Q: The target is Rhythmically expressed gene 2 protein from Hymenoptera, with this sequence: MINRIRPRLVTFDVTGTLLMTKLEENYIKIGSQHGLLIEPRKLARSFKNNFAQLSKEHPIYGKHTGLGWKNWWRMIVHNVFKEQHASVSTDTLDKIADSLISCYSTSKCWYKYPGTVDLLDSLQKKNIVLGVISNFDQRLESILEDIRIRQYFTFVLTSYDFGKEKPSLSIFEEALRLMQYHSEKEILPQEAMHIGDKLDNDYFGAKSAGWNALLIKHDNKLDASKVPREDVFKNLKELQRHFD

The starting binder is a nanobody: EVQLVESGGGVVQPGGSLRLSCAASGFTLSNYIMHWVRQAPGKGPEWVSSIIAKGGKTLYADSVKGRFTISRDNSKNTLYLQMNSLRPEDTALYYCARTSYFPADPSQIILLINYSSQGTLVTVSS

Predicted starting complex, target first:
């Protein structure tokens, strides 16, 4: 174990770290409200493939190609429903897409992991500055407001607003610049820590920027064999004890 | 529901002073990055000043530095702009705004506004 010190800045990823979603459940529910039944395994595969393809063709939710995040997500929704319902009208697809975009802009489609509030409250009481670094579109701040955890964060840095994404060094450097407004003393990379659930984007991305990093593995779905065991946590309650 | 309501505009002579207010509802103002923006007749919007979340560090456009002061009163959930030594070129519609992010180039703030007030007119003329 390299370091159990109290950093001056802790940043979090959101999806898969502090909040989760029920993708299949939400898509199936909203689809059925518009008369479309979808098979959840086919939906999961279709979503994964379309997400990967659009991320490649329109990086950062279409920021740089001019598509924009809303149309980026409309294309995902259109494709995943059309793959199971070839004759569905564009009008029905647009209504489903609008409903899903609205739902994912609020707490209706997002859920806290157990221990999220306790962890954030505990770190704040230790006078640690908290921030968010997430590969996310422009809705993140409103989601954090609606689910009532926005108040813990001094800043919310998304790849869409910044124009570059994890694991790029520049987004971690930008977080240090934002932190500098909060402190007269220069902040060094080794005084910062990033906590996320993605091996490359979060753990190694932060390490490559000279930060401390911890990996959270909700439900043991992530292969973390390349990460020191002392840097891997199974849930947010274990992670909170690390800072005790 | 997020709302920003500004007041305090009017007509003032060169060298005079005005204080603008922006009452926020639906959120705790001190947790957010807040701005004053102005738009002179026939021109595009121009960033004037910002106050950073929590600690309250302030920043100013070069054109107003030393003359304008941004502040907030957390008990009233209200943002202020004290404008001193006013000049004719300060004539503009002034509005307050909220963003999620404070970019390294403050001119980019105009593109990042999530919420804004409708604006209050400040006219500096003899």
């Amino acid at each position: 174990m390299i370091n159990r010190i109290r950093p001056r800045l802790v940043t979090f990823d959101v999806t898969g770290t502090l909040l989760m979603t029920k993708l299949e459940e939400n898509y199936i529910k909203i689809g059925s409200q518009h008369g479309l039944l979808i098979e959840p395994r086919k939906l999961a595969r279709s979503f994964k493939n379309n997400f990967a393809q659009l991320s490649k063709e329109h990086p950062i939710y279409g920021k740089h190609t001019g598509l924009g995040w809303k149309n980026w997500w409309r294309m995902i929704v259109h494709n995943v429903f059309k793959e199971q319902h070839a004759s569905v009208s564009t009008d029905t697809l647009d209504k489903i897409a609008d409903s899903l975009i609205s739902c994912y802009s609020t707490s209706k489609c997002w859920y806290k992991y157990p221990g999220t509030v306790d962890l954030l409250d505990s770190l704040q009481k230790k006078n640690i500055v908290l921030g968010v670094i997430s590969n996310f579109d422009q809705r993140l701040e409103s989601i954090l407001e609606d689910i009532r955890i926005r108040q813990y964060f001094t800043f919310v840095l998304t790849s869409y607003d910044f124009g570059k994404e994890k694991p790029s060094l520049s987004i971690f450097e930008e977080a240090l610049r934002l932190m500098q407004y909060h402190s007269e003393k220069e902040i060094l990379p080794q005084e910062a820590m990033h906590i996320g659930d993605k091996l490359d984007n979060d753990y190694f991305g932060a390490k490559s920027a000279g930060w401390n990093a911890l990996l959270i593995k909700h439900d043991n779905k992530l292969d973390a064999s390349k990460v020191p065991r002392e840097d891997v946590f199974k849930n947010l309650k274990e992670l909170q004890r690390h800072f005790d | 529901e997020v709302q920003l309501v500004e007041s305090g505009g009017g007509v003032v002579q060169p060298g005079g002073s005005l204080r603008l207010s922006c009452a926020a509802s639906g959120f705790t103002l001190s947790n957010y990055i807040m701005h004053w923006v102005r738009q002179a007749p026939g021109k595009g919007p121009e960033w004037v000043s910002s106050i950073i979340a929590k600690g309250g560090k302030t920043l100013y456009a070069d054109s107003v530095k030393g003359r304008f002061t941004i502040s907030r009163d957390n008990s009233k959930n209200t943002l202020y702009l004290q404008m001193n030594s006013l000049r004719p070129e300060d004539t503009a519609l002034y509005y307050c705004a909220r963003t999620s992010y404070f970019p390294a180039d403050p001119s980019q703030i105009i593109l990042l506004i999530n919420y804004s007030s409708q604006g209050t007119l400040v006219t500096v003329s003899s």

How does it sit on the target?

A: All structures and effects here come from a computational model, so they are plausible but unmeasured. Numbering is sequential along each chain, with no antibody scheme.

The binder's Tyr32, Arg98 and Ser100 meet an acidic patch formed by target Glu141 and Glu145. Binder Tyr101 lies against target Leu157, Asp161, Glu174 and Leu178, while binder Ile52, Lys57, Leu59 and Phe102 gather around target Tyr181.

Q: Binder Lys54 hydrogen-bonds to the backbone of target Gln151. If the parent, meaning the best design so far, acquires K54V, which way does binding move?

A: Sharply downward, most likely. The model cannot place this variant reliably. Valine's side chain cannot make that bond, and its branched shape may also suit the loop poorly.

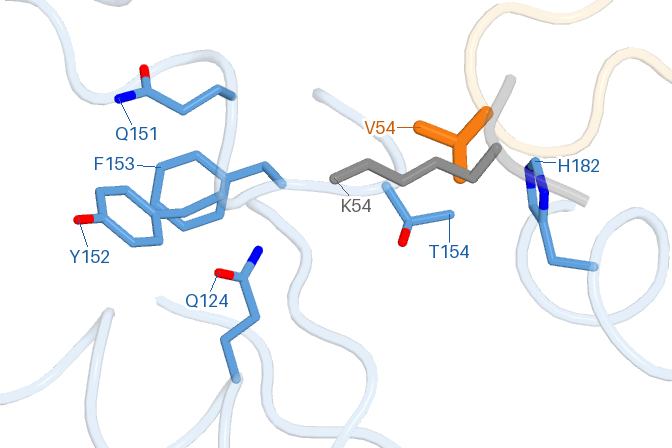
K54V, with the old side chain gray, the new one orange, and target residues including Gln151, Thr154 and His182 blue. Each close-up shows one of several predicted models, with close polar atoms joined by dashes; the text counts only contacts that most of the models share.

Q: Binder Pro103 only grazes target Arg177. Is the P103Q variant predicted to be the better binder?

A: No, it is predicted to be far worse, with no dependable bound arrangement. So little contact hardly explains the loss. Proline restricts the backbone, and may hold this loop in the shape its neighbors need.

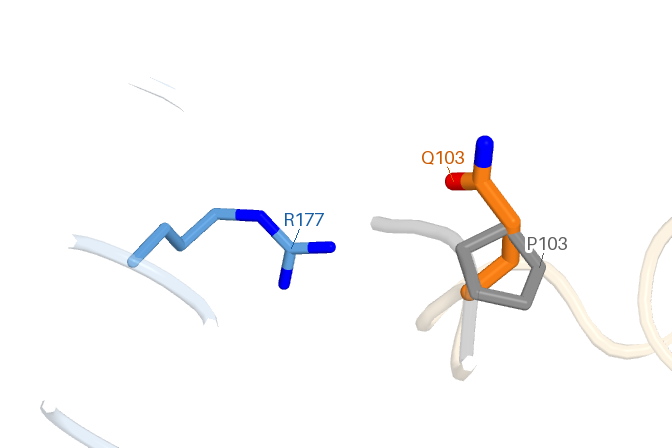
P103Q beside target Arg177.

Q: Binder Tyr101, besides its packing, hydrogen-bonds to target Glu174. Does Y101W improve binding, or is it a liability?

A: It is predicted to be a serious liability. Tryptophan keeps those contacts and reaches target Phe162, but binder Tyr32 and Ser100 lose their packing against target Glu145 and Glu141, respectively. The larger ring may nudge the binder off the acidic patch.

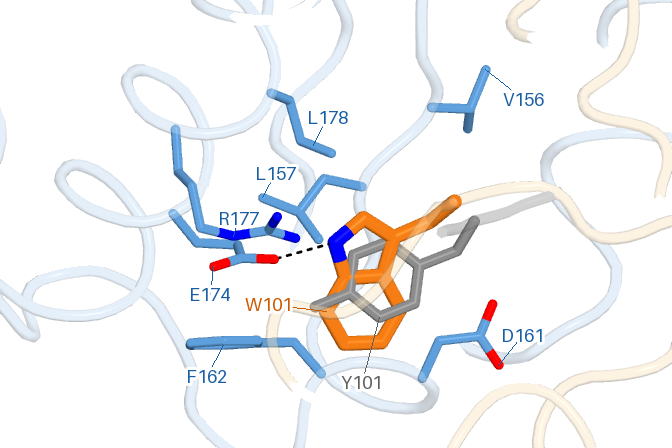
Y101W among target Leu157, Asp161, Phe162, Glu174 and Leu178.

Q: Binder Gly55 has no lasting contact with the target. Where would G55R take binding?

A: Upward, most likely, and this variant becomes the parent. Arginine rests against target His182, suggesting that its length reaches surface glycine cannot. Two hydrogen bonds disappear, from the backbone of binder Asn31 to target Arg150 and from binder Lys54 to target Gln151. Losing the latter is therefore unlikely to explain K54V by itself.

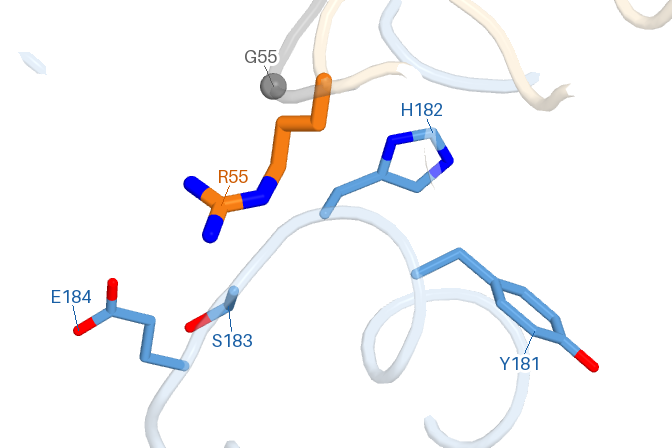
G55R near target Tyr181, His182, Ser183 and Glu184.

Q: In this parent, binder Asn31 just brushes target Arg150. Is N31Y expected to bind better?

A: No, it is expected to bind worse. Tyrosine leans on target Gln151, and the backbone hydrogen bond to Arg150 returns. These added contacts leave the decline unexplained.

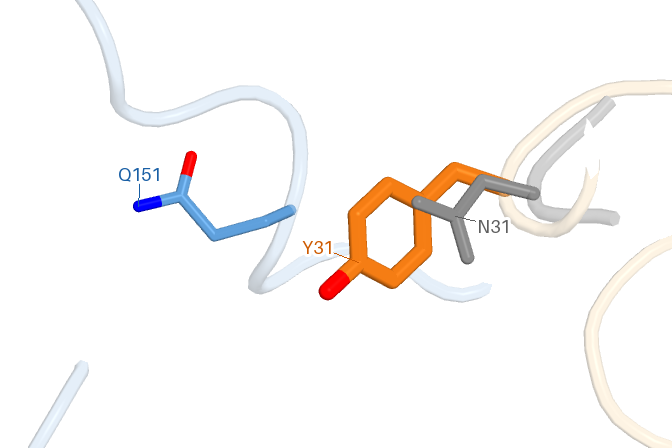
N31Y beside target Gln151.

Q: Binder Tyr101 now touches target Phe162 as well as its earlier partners. Is Y101S a help or a liability?

A: A severe liability in the prediction, which settles on no clear pose. Serine retains a hydroxyl, but is probably too short to reach target Glu174 or cover Leu157 and Leu178.

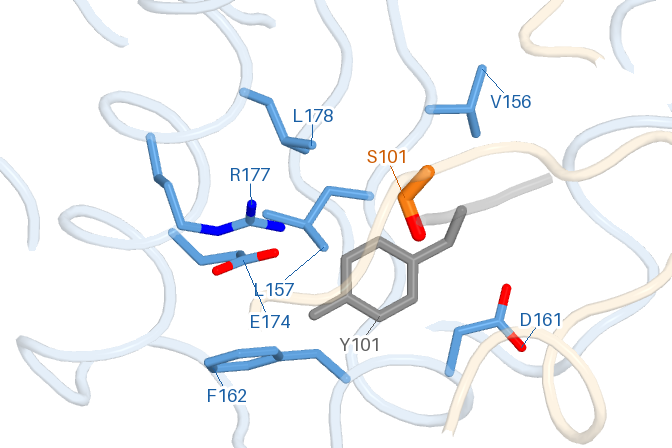
Y101S among target Leu157, Phe162, Glu174 and Leu178.

Q: Binder Ile52 sits against target Tyr181. If the parent takes on I52L, which way does binding go?

A: Probably downward, by the model. Leucine still meets Tyr181, and the hydrogen bonds from binder Asn31 and Lys54 return, so the contacts offer no clear cause. Isoleucine's branching may simply fit the ring better.

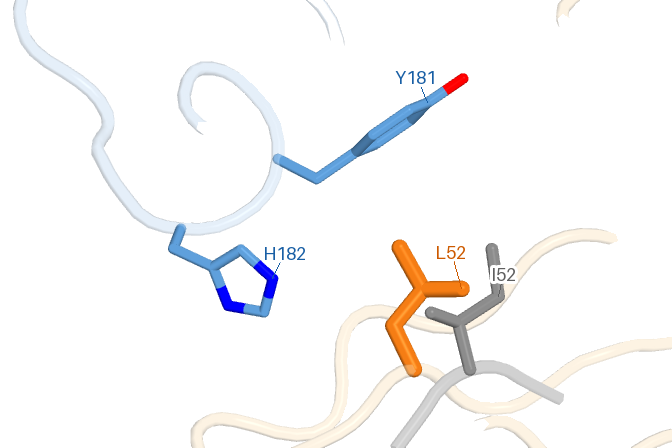
I52L next to target Tyr181 and His182.

Q: Binder Arg55 lies against target His182. Is R55Y predicted to be the better binder?

A: No, it is predicted to be much worse, and its placement becomes uncertain. A broad, rigid ring may not fit where arginine's flexible chain does.

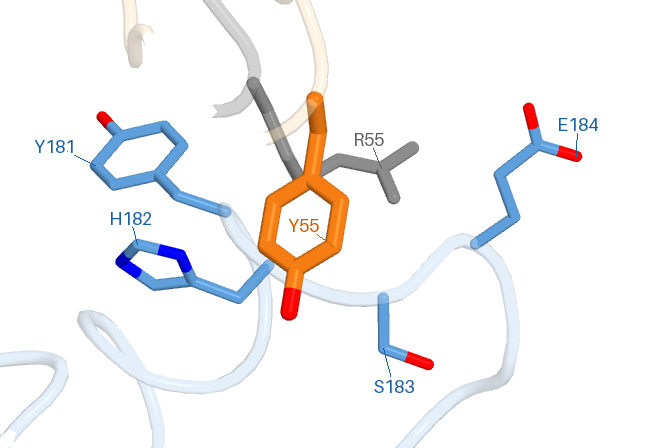
R55Y near target His182, Ser183 and Glu184.

Q: Does exchanging that same arginine beside target His182 for asparagine, R55N, improve binding or harm it?

A: It is predicted to harm it. Asparagine hydrogen-bonds to target His182 and the backbone of Tyr181, and binder Asn31 and Lys54 regain their bonds. However, binder Ile52 loses its packing on Tyr181, and binder Ser100 switches its hydrogen bond from target Glu141 to Asp161. The short side chain may gain its bonds at the cost of the fit elsewhere.

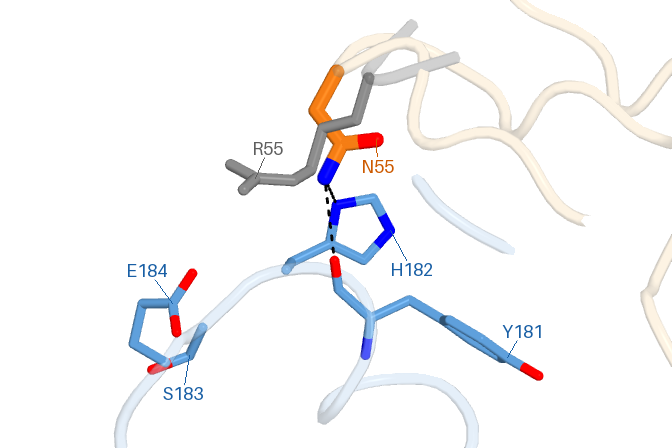
R55N alongside target Tyr181 and His182.

Q: Binder Ala53 makes only glancing contact with target His182. Which direction would binding move with A53H?

A: Downward is the prediction. Histidine reaches target Thr154, and the backbone bond from binder Asn31 returns. Neither accounts for a loss, though the loop may have trouble accommodating the extra bulk.

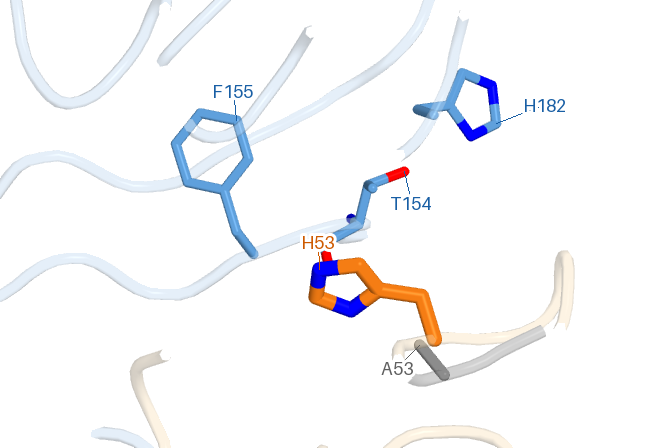
A53H near target Thr154, Phe155 and His182.

Q: Binder Tyr101 has both its ring packing and its hydrogen bond to target Glu174. Is Y101F expected to bind better?

A: No, it is expected to be far worse, with no trustworthy pose. Only the hydroxyl is removed, which points to the importance of the Glu174 bond. Together with serine and tryptophan, this suggests the site needs both tyrosine's size and its polar tip.

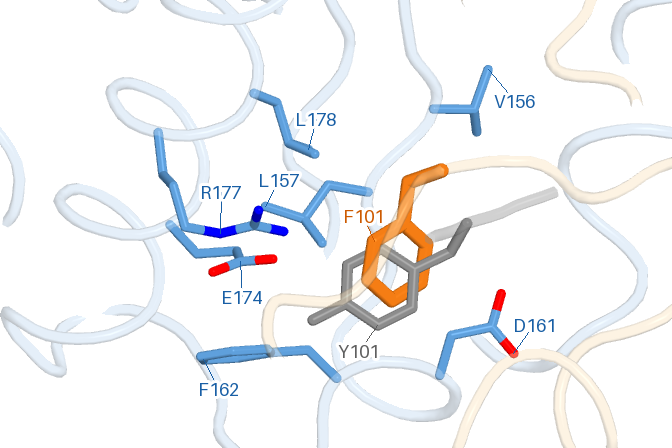
Y101F among target Leu157, Asp161, Phe162, Glu174 and Leu178.

Q: Binder Ala104 rests on target Arg177. Is A104R an improvement or a liability?

A: It is a predicted improvement, and joins G55R in the parent. The new arginine still packs against Arg177 and forms a salt bridge with target Glu174, which plausibly outweighs having two positive charges close together. Binder Arg55 also gains contact with target Ser183.

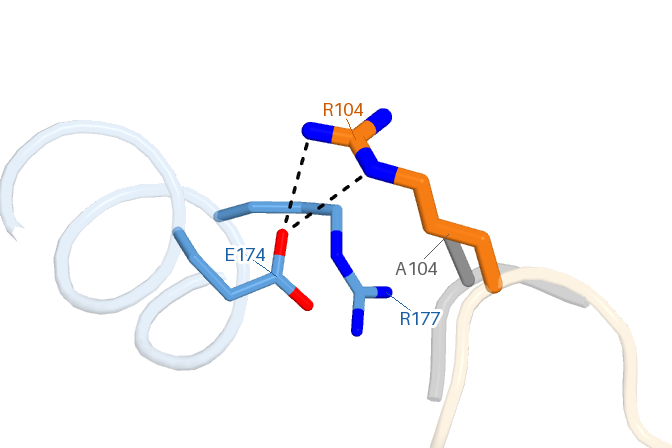
A104R beside target Glu174 and Arg177.

Q: Binder Ala53 still only skims target His182. If the parent acquires A53G, where does binding go?

A: Upward, according to the model, so this replacement is kept too. Glycine itself scarcely meets His182, but the backbones of binder Asn31 and Leu112 gain hydrogen bonds to target Arg150 and Gln138, respectively. A smaller, more flexible residue may let the binder settle, consistent with histidine faring worse here.

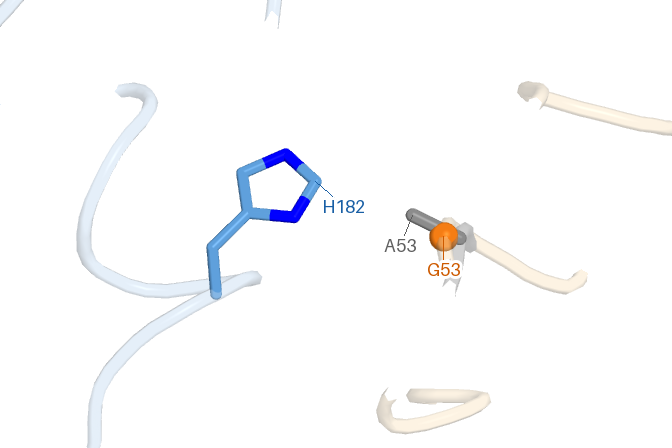
A53G next to target His182.

Q: Binder Leu111 lightly touches target Gln138. Is L111F predicted to be the better binder?

A: No, it is predicted to be comparable, and the parent keeps leucine. Phenylalanine finds no consistent partner on the target, so this side chain probably contributes little to the interface.

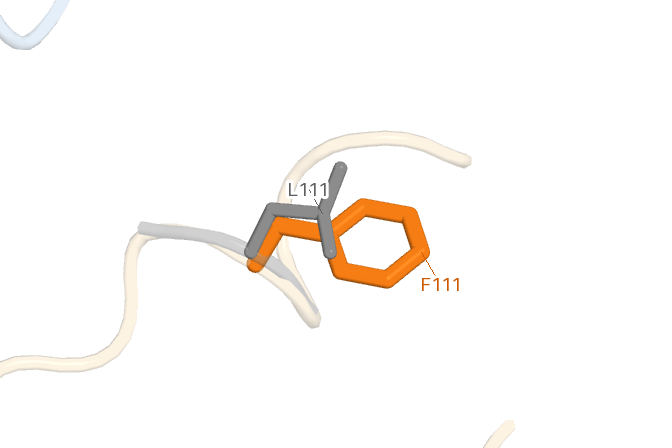
L111F, with no target residue close enough to be drawn.

Q: Which design comes out best overall?

A: The variant carrying A53G, G55R and A104R, which has a confidently modelled interface and is predicted to bind far better than the start. Its sequence is: EVQLVESGGGVVQPGGSLRLSCAASGFTLSNYIMHWVRQAPGKGPEWVSSIIGKRGKTLYADSVKGRFTISRDNSKNTLYLQMNSLRPEDTALYYCARTSYFPRDPSQIILLINYSSQGTLVTVSS

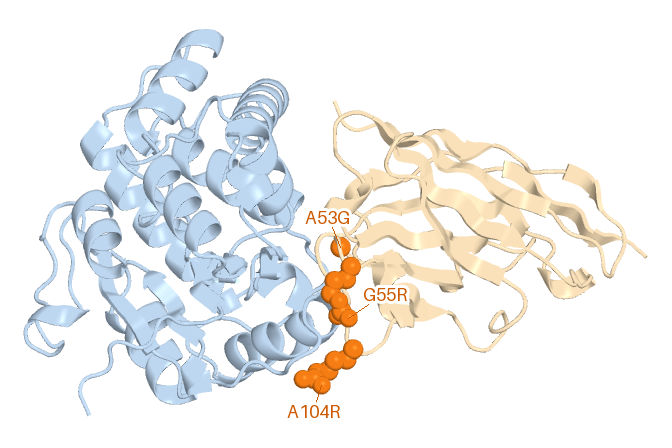
The whole final complex, with the target pale blue, the binder pale orange, and side chains that differ from the start as orange spheres.

Q: What does this target want from a binder?

A: The predictions favor tyrosine at binder position 101, with its ring against target Leu157, Phe162 and Leu178 and its hydroxyl at Glu174. They favor arginine at 104 to pair with that same glutamate, and arginine at 55, which in the final design lies along target His182 and Ser183 and forms a salt bridge with Glu184. Binder Tyr32, Arg98 and Ser100 hold the acidic patch, and Leu59 and Phe102 flank target Tyr181, though no variant tests these five.

In supporting roles, the predictions prefer binder Ile52, Gly53, Lys54 and Pro103. They disfavor tyrosine at 31 or 55, asparagine at 55, bulk at 53, and even conservative replacements at 52 and 101. Extra contacts alone are a poor guide, since several variants gain hydrogen bonds and are still predicted to bind worse.